Sequence variants of a minibinder against the cyclin N-terminal domain of crs1

The target is the cyclin N-terminal domain of crs1, a meiosis-specific cyclin from Schizosaccharomyces pombe. The site combines helices and adjoining loops, which present a hydrophobic patch bordered by charged side chains and exposed backbone.

Target sequence: IIEQEKKGLTKISPSILNQNIAYKEKRQQLFSVLYEETVGYVSMDTLCIAISLLDRCFTVKPTIPTTSFKIYAIGCLFIAFKLTSDYSVAKKSFCENLAPSLSTKNLEKYEKIVLALLNFDIY

Starting sequence of the 64-residue binder: MNFKSYRIKYEGYEYLAIYNMDTDLILFFLRDLKDGDDESLATIPAKVETEEEVLKLIKEIISQ

Here is the predicted structure of the unmutated complex.
């Protein structure tokens, strides 16, 4: 009984945590690219928070299309960066160093998408 | 890192304040309860222990 309950919990945990097959397959590569793009500018703590937020996004909405993975990843990273940095300085630093190809308006839009999806329950 | 969050509804907005206990920084988000529009508000160096202290900071921010 105990062993079957543990096996059942183990089977449920991986399935419940991430039901998007494409995300499960691409998750490590996505964050490896994000790490390489952010090395020297963000801490591992920031990246870990971003990953945690992104995993929650896919738990809440397993139907996120592959074309939107980077949008949600950038939004999660921006929130994580602001949680771990002084925002009065951090916004300019993030835009200049981490998202130079994005307008501030698009960055704020990506953040809003994540906030809405997680129903404002960031931490 | 150690965070503590506060959710406060005040004058038509819902504020989410996330206090980083390791850095004594507070990140504020707000949601307009009328149309549900979310945005970040500010990051402030402050040490807080109660919801009342957080609300006081919110009032100071919006009065500027």

The binder lays four strands across the patch, covering target L83, L115, F120, I122 and Y123. All structures and outcomes described here are computed, and none has been checked by experiment. Each candidate carries mutations in the binder and is compared with its parent, the best design up to that point.

The first candidate combines F29Y and L30Q and ranks far better, becoming the parent. On strand 3, Y29 keeps the phenylalanine's packing against target E111, L115 and F120 and adds a hydrogen bond to E111. Position 30 only grazes the target before and after, so the tyrosine, with a ring for the patch and a hydroxyl for its rim, is the likelier contributor, although it is not tested alone.

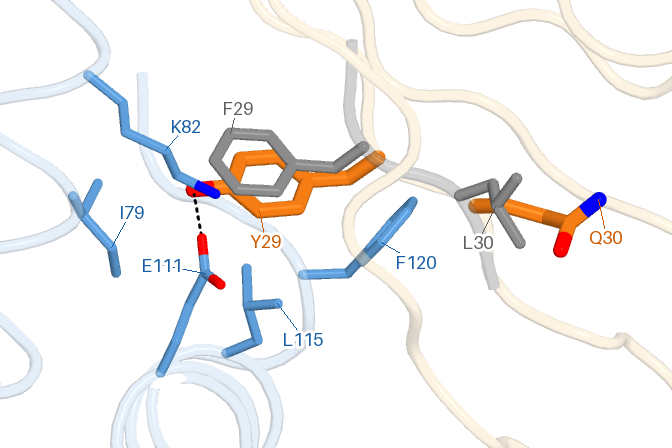
F29Y and L30Q near target E111, L115 and F120, with old side chains in gray, new ones in orange and target residues in blue. Only one of the repeated predictions is pictured each time, with dashes for its possible hydrogen bonds; the description keeps to bonds found in a majority of the models.

E14D with T43Q gives a much poorer predicted binder, and neither is kept. In the parent, E14 on strand 2 rests against target F120, and T43 on strand 4 against target Y87. The candidate cannot be placed reliably on the target, leaving the cause unresolved.

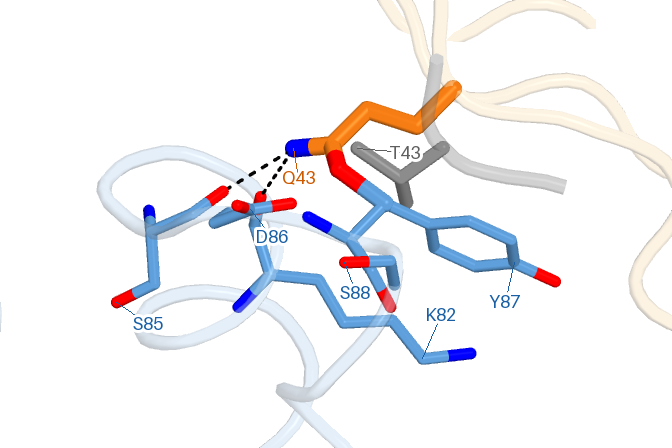
T43Q beside target K82, D86 and Y87.

Together, I18L, Q30M and D37T are predicted to be very damaging and are dropped. On strand 2, I18 contacts target L83, I122 and Y123, whereas leucine reaches only Y123, and the binder shifts. Neither M30 nor T37 makes a lasting contact, which suggests that the altered branching at position 18 spoils the fit.

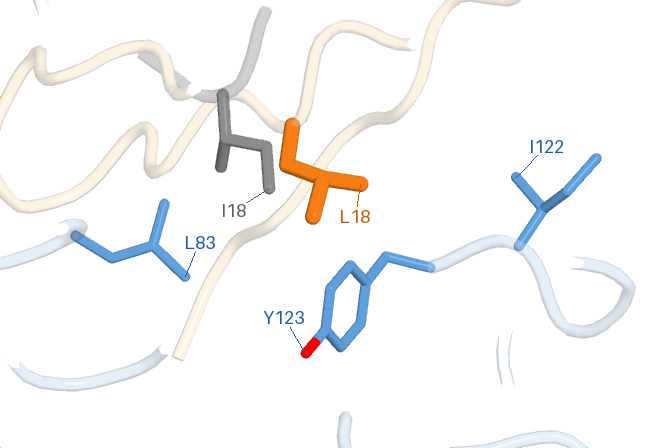
I18L with target L83, I122 and Y123.

The combination of T23K, D37E and D38I is predicted to boost binding, and all three are carried forward. On strand 4, D38 holds a carboxylate against hydrophobic target L115 and F120. Isoleucine plausibly suits that surface better, and it adds packing with target K112 and A116 and a backbone hydrogen bond to K112. Loop residue K23 now meets target T84 and may share the credit, while E37 has no stable partner.

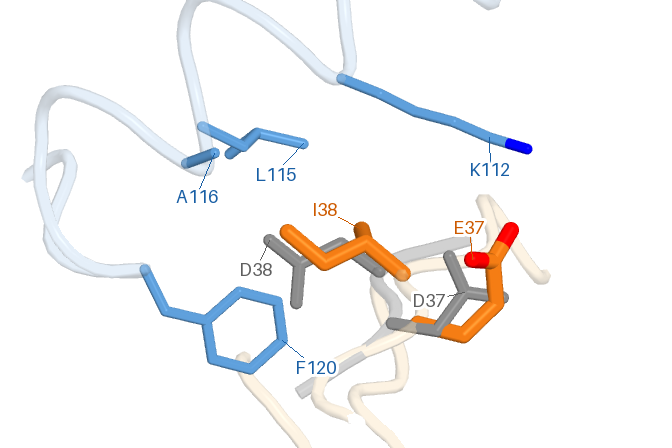
D38I and D37E near target K112, L115, A116 and F120.

A candidate bearing R31F and E37Y ranks worse, so the parent stands. On strand 3, F31 retains the arginine's contact with target F120 but cannot reproduce its hydrogen bond to target N119, and position 37 stays disengaged. Binder E14 and Y29 also lose target F120, so disturbed packing nearby may contribute.

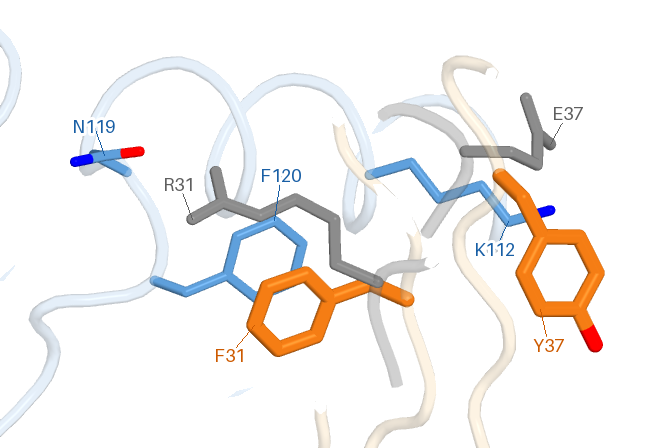
R31F and E37Y with target K112, N119 and F120.

S40P alone is predicted to be tolerated, but brings no gain and is not adopted. This strand 4 position gives up a hydrogen bond to target K82 and instead lies against target Y87 and E111, apparently an even exchange.

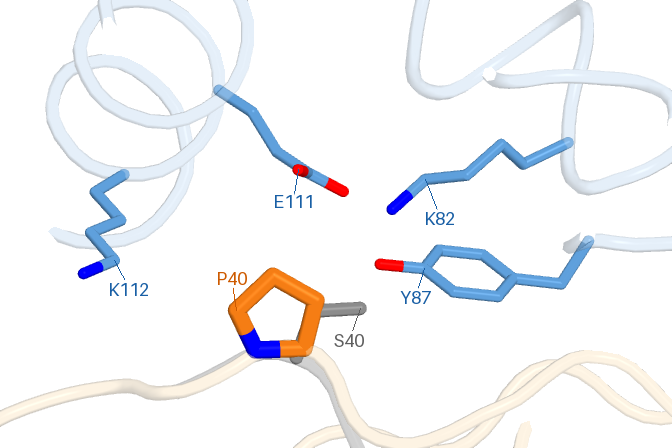
S40P among target K82, Y87, E111 and K112.

Pairing R7F with Y29V is computed to be unfavorable, and the pair is discarded. On strand 1, position 7 trades target D121 for F120. V29 still touches target L115 and F120 but loses both packing and hydrogen bonding with E111, probably because valine is too short and has no hydroxyl. The salt bridge from binder E39 to target K112 also disappears.

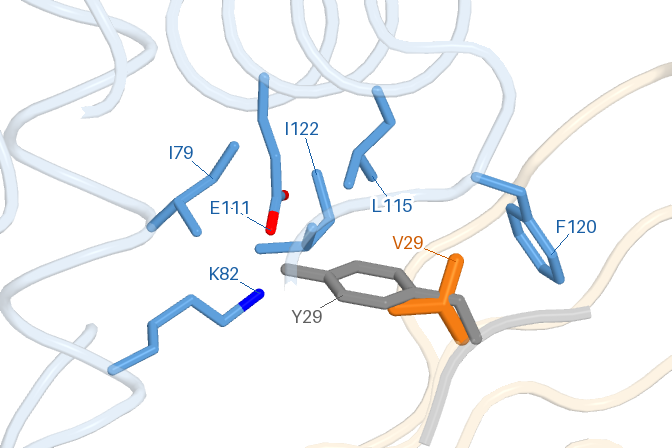
Y29V with target K82, E111, L115 and F120.

With F3Y, Y15I and E39D, the design ranks far worse and is set aside. The contacts do little to explain this. Y3 on strand 1 still meets target I49, L83 and Y123, position 15 still skims target F120, and D39 preserves the salt bridge to target K112. Burying a hydroxyl at position 3 is one possible cost.

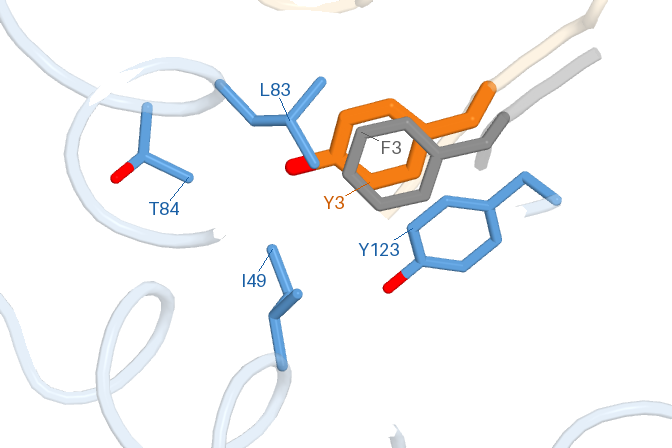
F3Y beside target I49, L83, T84 and Y123.

L25R plus A46K ranks level with the parent, which is retained. On strand 3, the leucine's contact with target S85 gives way to arginine hydrogen bonds to the backbone of target K82 and S85, plus packing against Y87. Position 46 remains unengaged. The new bonds may only repay the cost of removing water from a charged group.

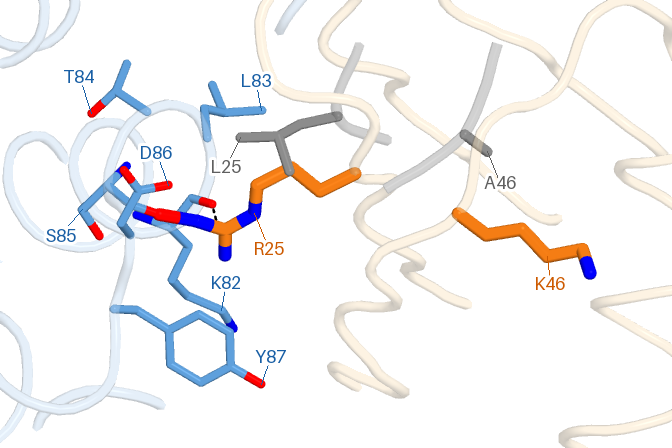
L25R and A46K near target K82, S85, D86 and Y87.

Introducing E14M, Y15N and I18V yields a slightly poorer predicted binder, which is not kept. M14 meets target F120 as the glutamate does, and N15 loses a marginal contact. V18 holds target L83 and Y123 but not I122, consistent with a residue that branches like isoleucine but is one carbon smaller.

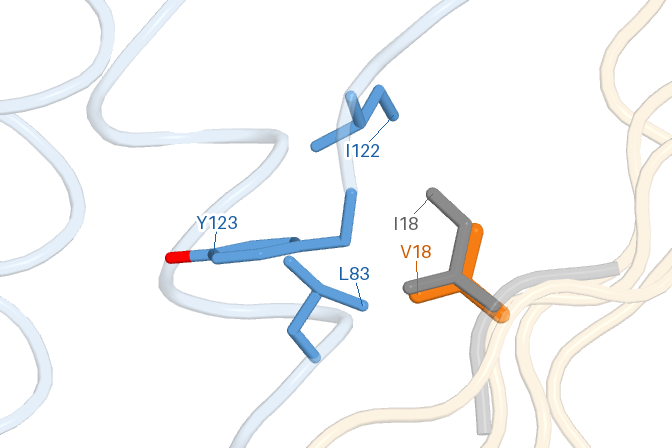
I18V with target L83, I122 and Y123.

I18Y together with Y29V is predicted to diminish binding sharply, and both are rejected. Y18 keeps only target L83 and V29 only target L115, while binder S5 loses its hydrogen bond to the backbone of target Y123. Added bulk at one central position and lost reach at another probably keep the sheet from seating closely.

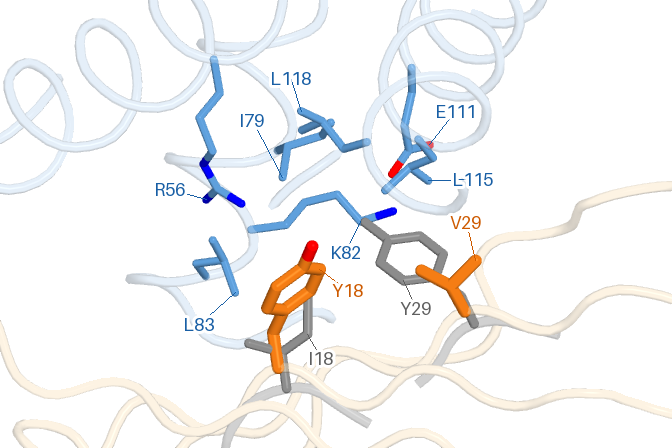
I18Y and Y29V among target K82, L83, E111 and L115.

The candidate with Y29N and R31L ranks far worse and goes no further. It removes side chains that hydrogen bond to target E111 and N119 and that both lean on target F120. No dependable binding arrangement emerges, so the contacts of the replacements are unknown.

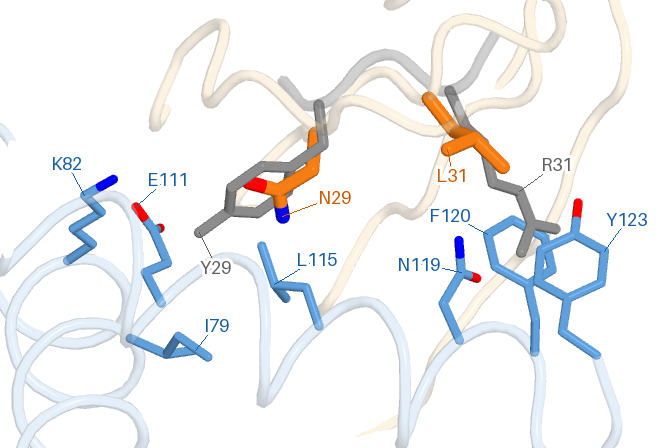
Y29N and R31L near target E111, L115, N119 and F120.

On its own, I18F is computed to be strongly unfavorable, so isoleucine stays. The ring touches the same target residues, L83, I122 and Y123, but binder S5 loses its bond to the target backbone and binder E14 parts from target F120. The larger side chain seems to be accommodated at its neighbors' expense.

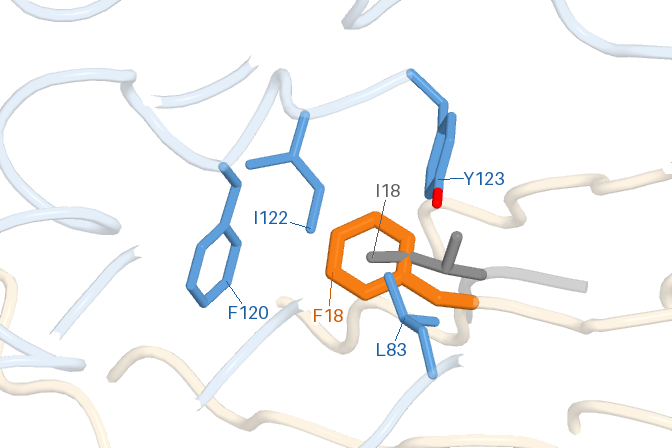
I18F with target L83, F120, I122 and Y123.

P45Y is predicted to be slightly advantageous and enters the parent. The proline on strand 4 has no persistent contact, whereas tyrosine brushes the target loop at S85, D86 and Y87. Binder S5 and R7 gain hydrogen bonds to the backbone of target I122 and N119, respectively, so the small benefit may be partly indirect.

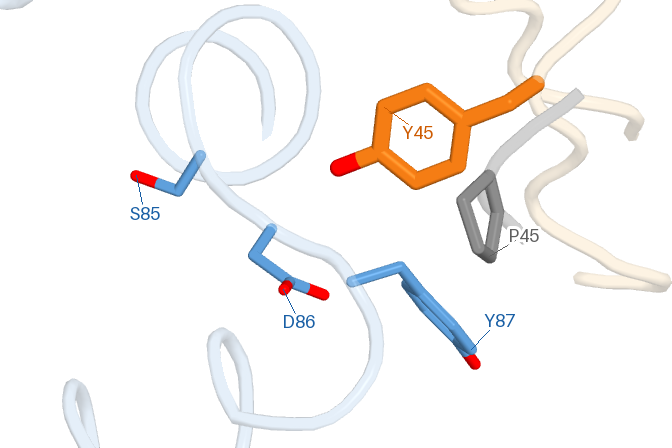
P45Y beside target S85, D86 and Y87.

S5Q leaves the ranking essentially unchanged and is not taken up. On strand 1, glutamine preserves the serine's hydrogen bonds to the backbone of target I122 and Y123 and adds one to target D121. Binder R7 meanwhile lets go of target N119 and F120, which may offset the addition.

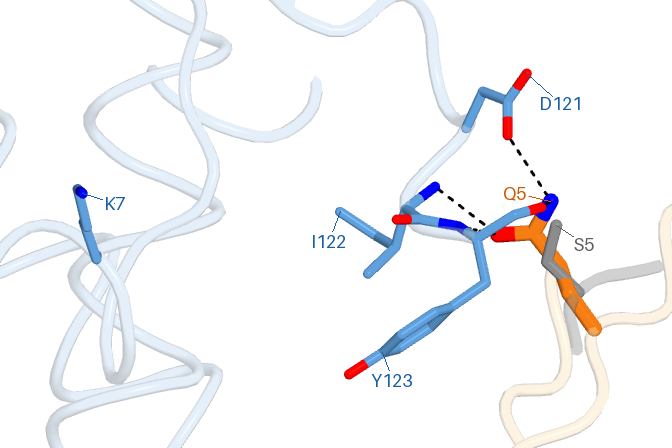
S5Q with target D121, I122 and Y123.

At the same position, S5I ranks worse, and serine is retained. Isoleucine still lies against target Y123, but the hydrogen bonds to the target backbone vanish, and binder I18 loses target I122 and Y123. Comparison with glutamine suggests that polarity matters more than small size here.

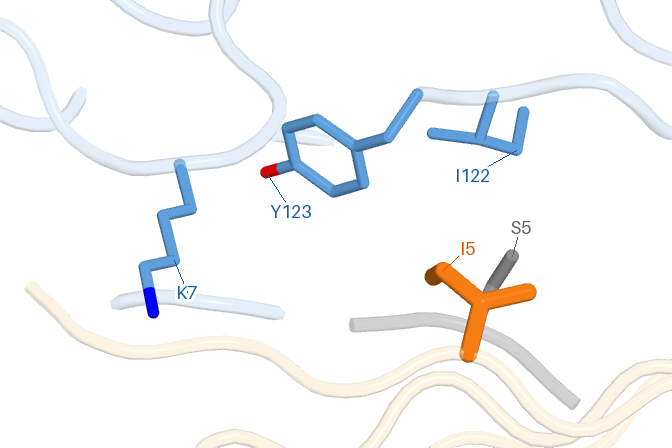
S5I near target K7, I122 and Y123.

R7V is computed to be neutral, leaving the parent in place. Valine maintains contact with target F120 without the arginine's hydrogen bond to the backbone of target N119, and binder L16 picks up target I122. Neither that bond nor the positive charge appears essential.

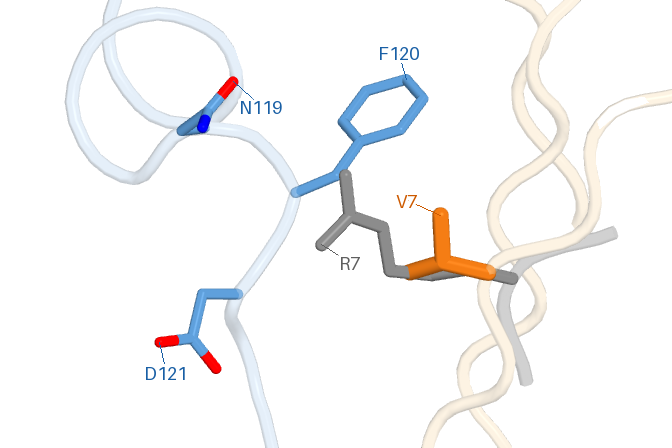
R7V beside target N119, F120 and D121.

Combining N2K and Y45D is predicted to diminish binding, and neither is carried forward. Loop position 2 has no regular partner in either form. D45 replaces the tyrosine's light contact with a negative charge close to target D86, making repulsion a reasonable, though unisolated, explanation.

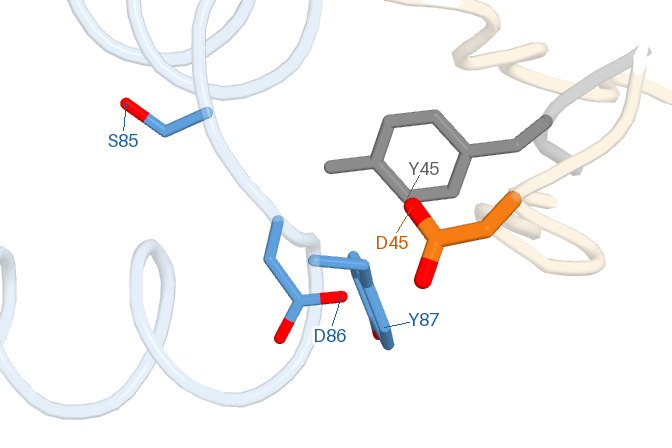
Y45D with target S85, D86 and Y87.

F3E, S5L and R31V jointly produce a far poorer predicted binder and are not retained. The binder moves on the target. E3 leaves the phenylalanine's hydrophobic partners to hydrogen bond with target S52 and R56, L5 exchanges the bonds to the target backbone for packing against target R56, L118 and I122, and V31 disengages from target N119 and F120. Any of these changes could contribute.

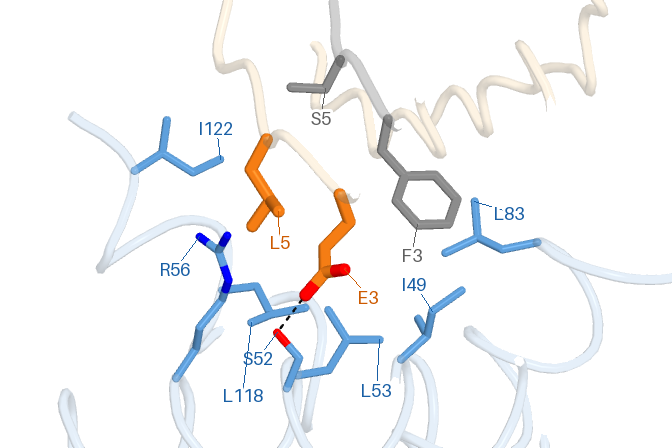
F3E and S5L among target I49, S52, R56, L83, L118 and I122.

The best design overall carries T23K, F29Y, L30Q, D37E, D38I and P45Y. It ranks far better than the start, and its interface is predicted with confidence.

Final sequence: MNFKSYRIKYEGYEYLAIYNMDKDLILFYQRDLKDGEIESLATIYAKVETEEEVLKLIKEIISQ

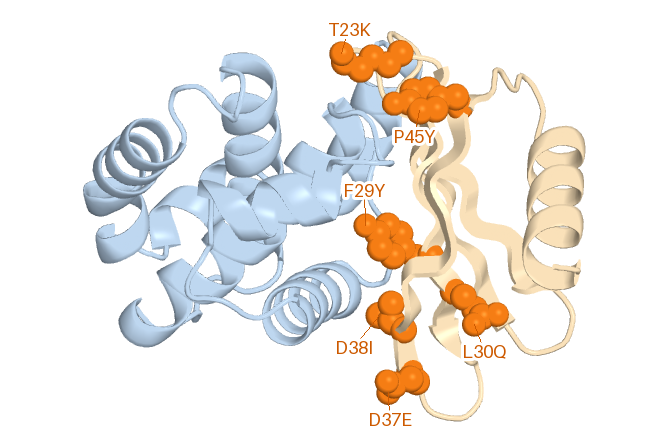
The final complex, with the target in pale blue, the binder in pale orange and side chains that differ from the start as orange spheres.

The predictions favor a sheet with a closely fitted hydrophobic center. Binder F3 and I18 cover target L83 and Y123, and position 18 does best with isoleucine, with valine apparently the least costly substitute. Tyrosine at 29 spans target L115 and F120 while hydrogen bonding to target K82 and E111, and isoleucine at 38 extends the nonpolar cover, although both gains come from combined mutations.

Around this center, the predictions favor a hydrogen-bonding side chain at binder position 5, either serine or glutamine, and mildly prefer tyrosine at 45. Positions 7, 25 and 40 each accept a quite different residue. The changes to avoid are an aromatic ring at 18 and a nonpolar residue at 5. Evidence from combined mutations also argues against leucine at 18, short side chains at 29, an acid at 45 facing target D86, and replacement of binder F3 or R31.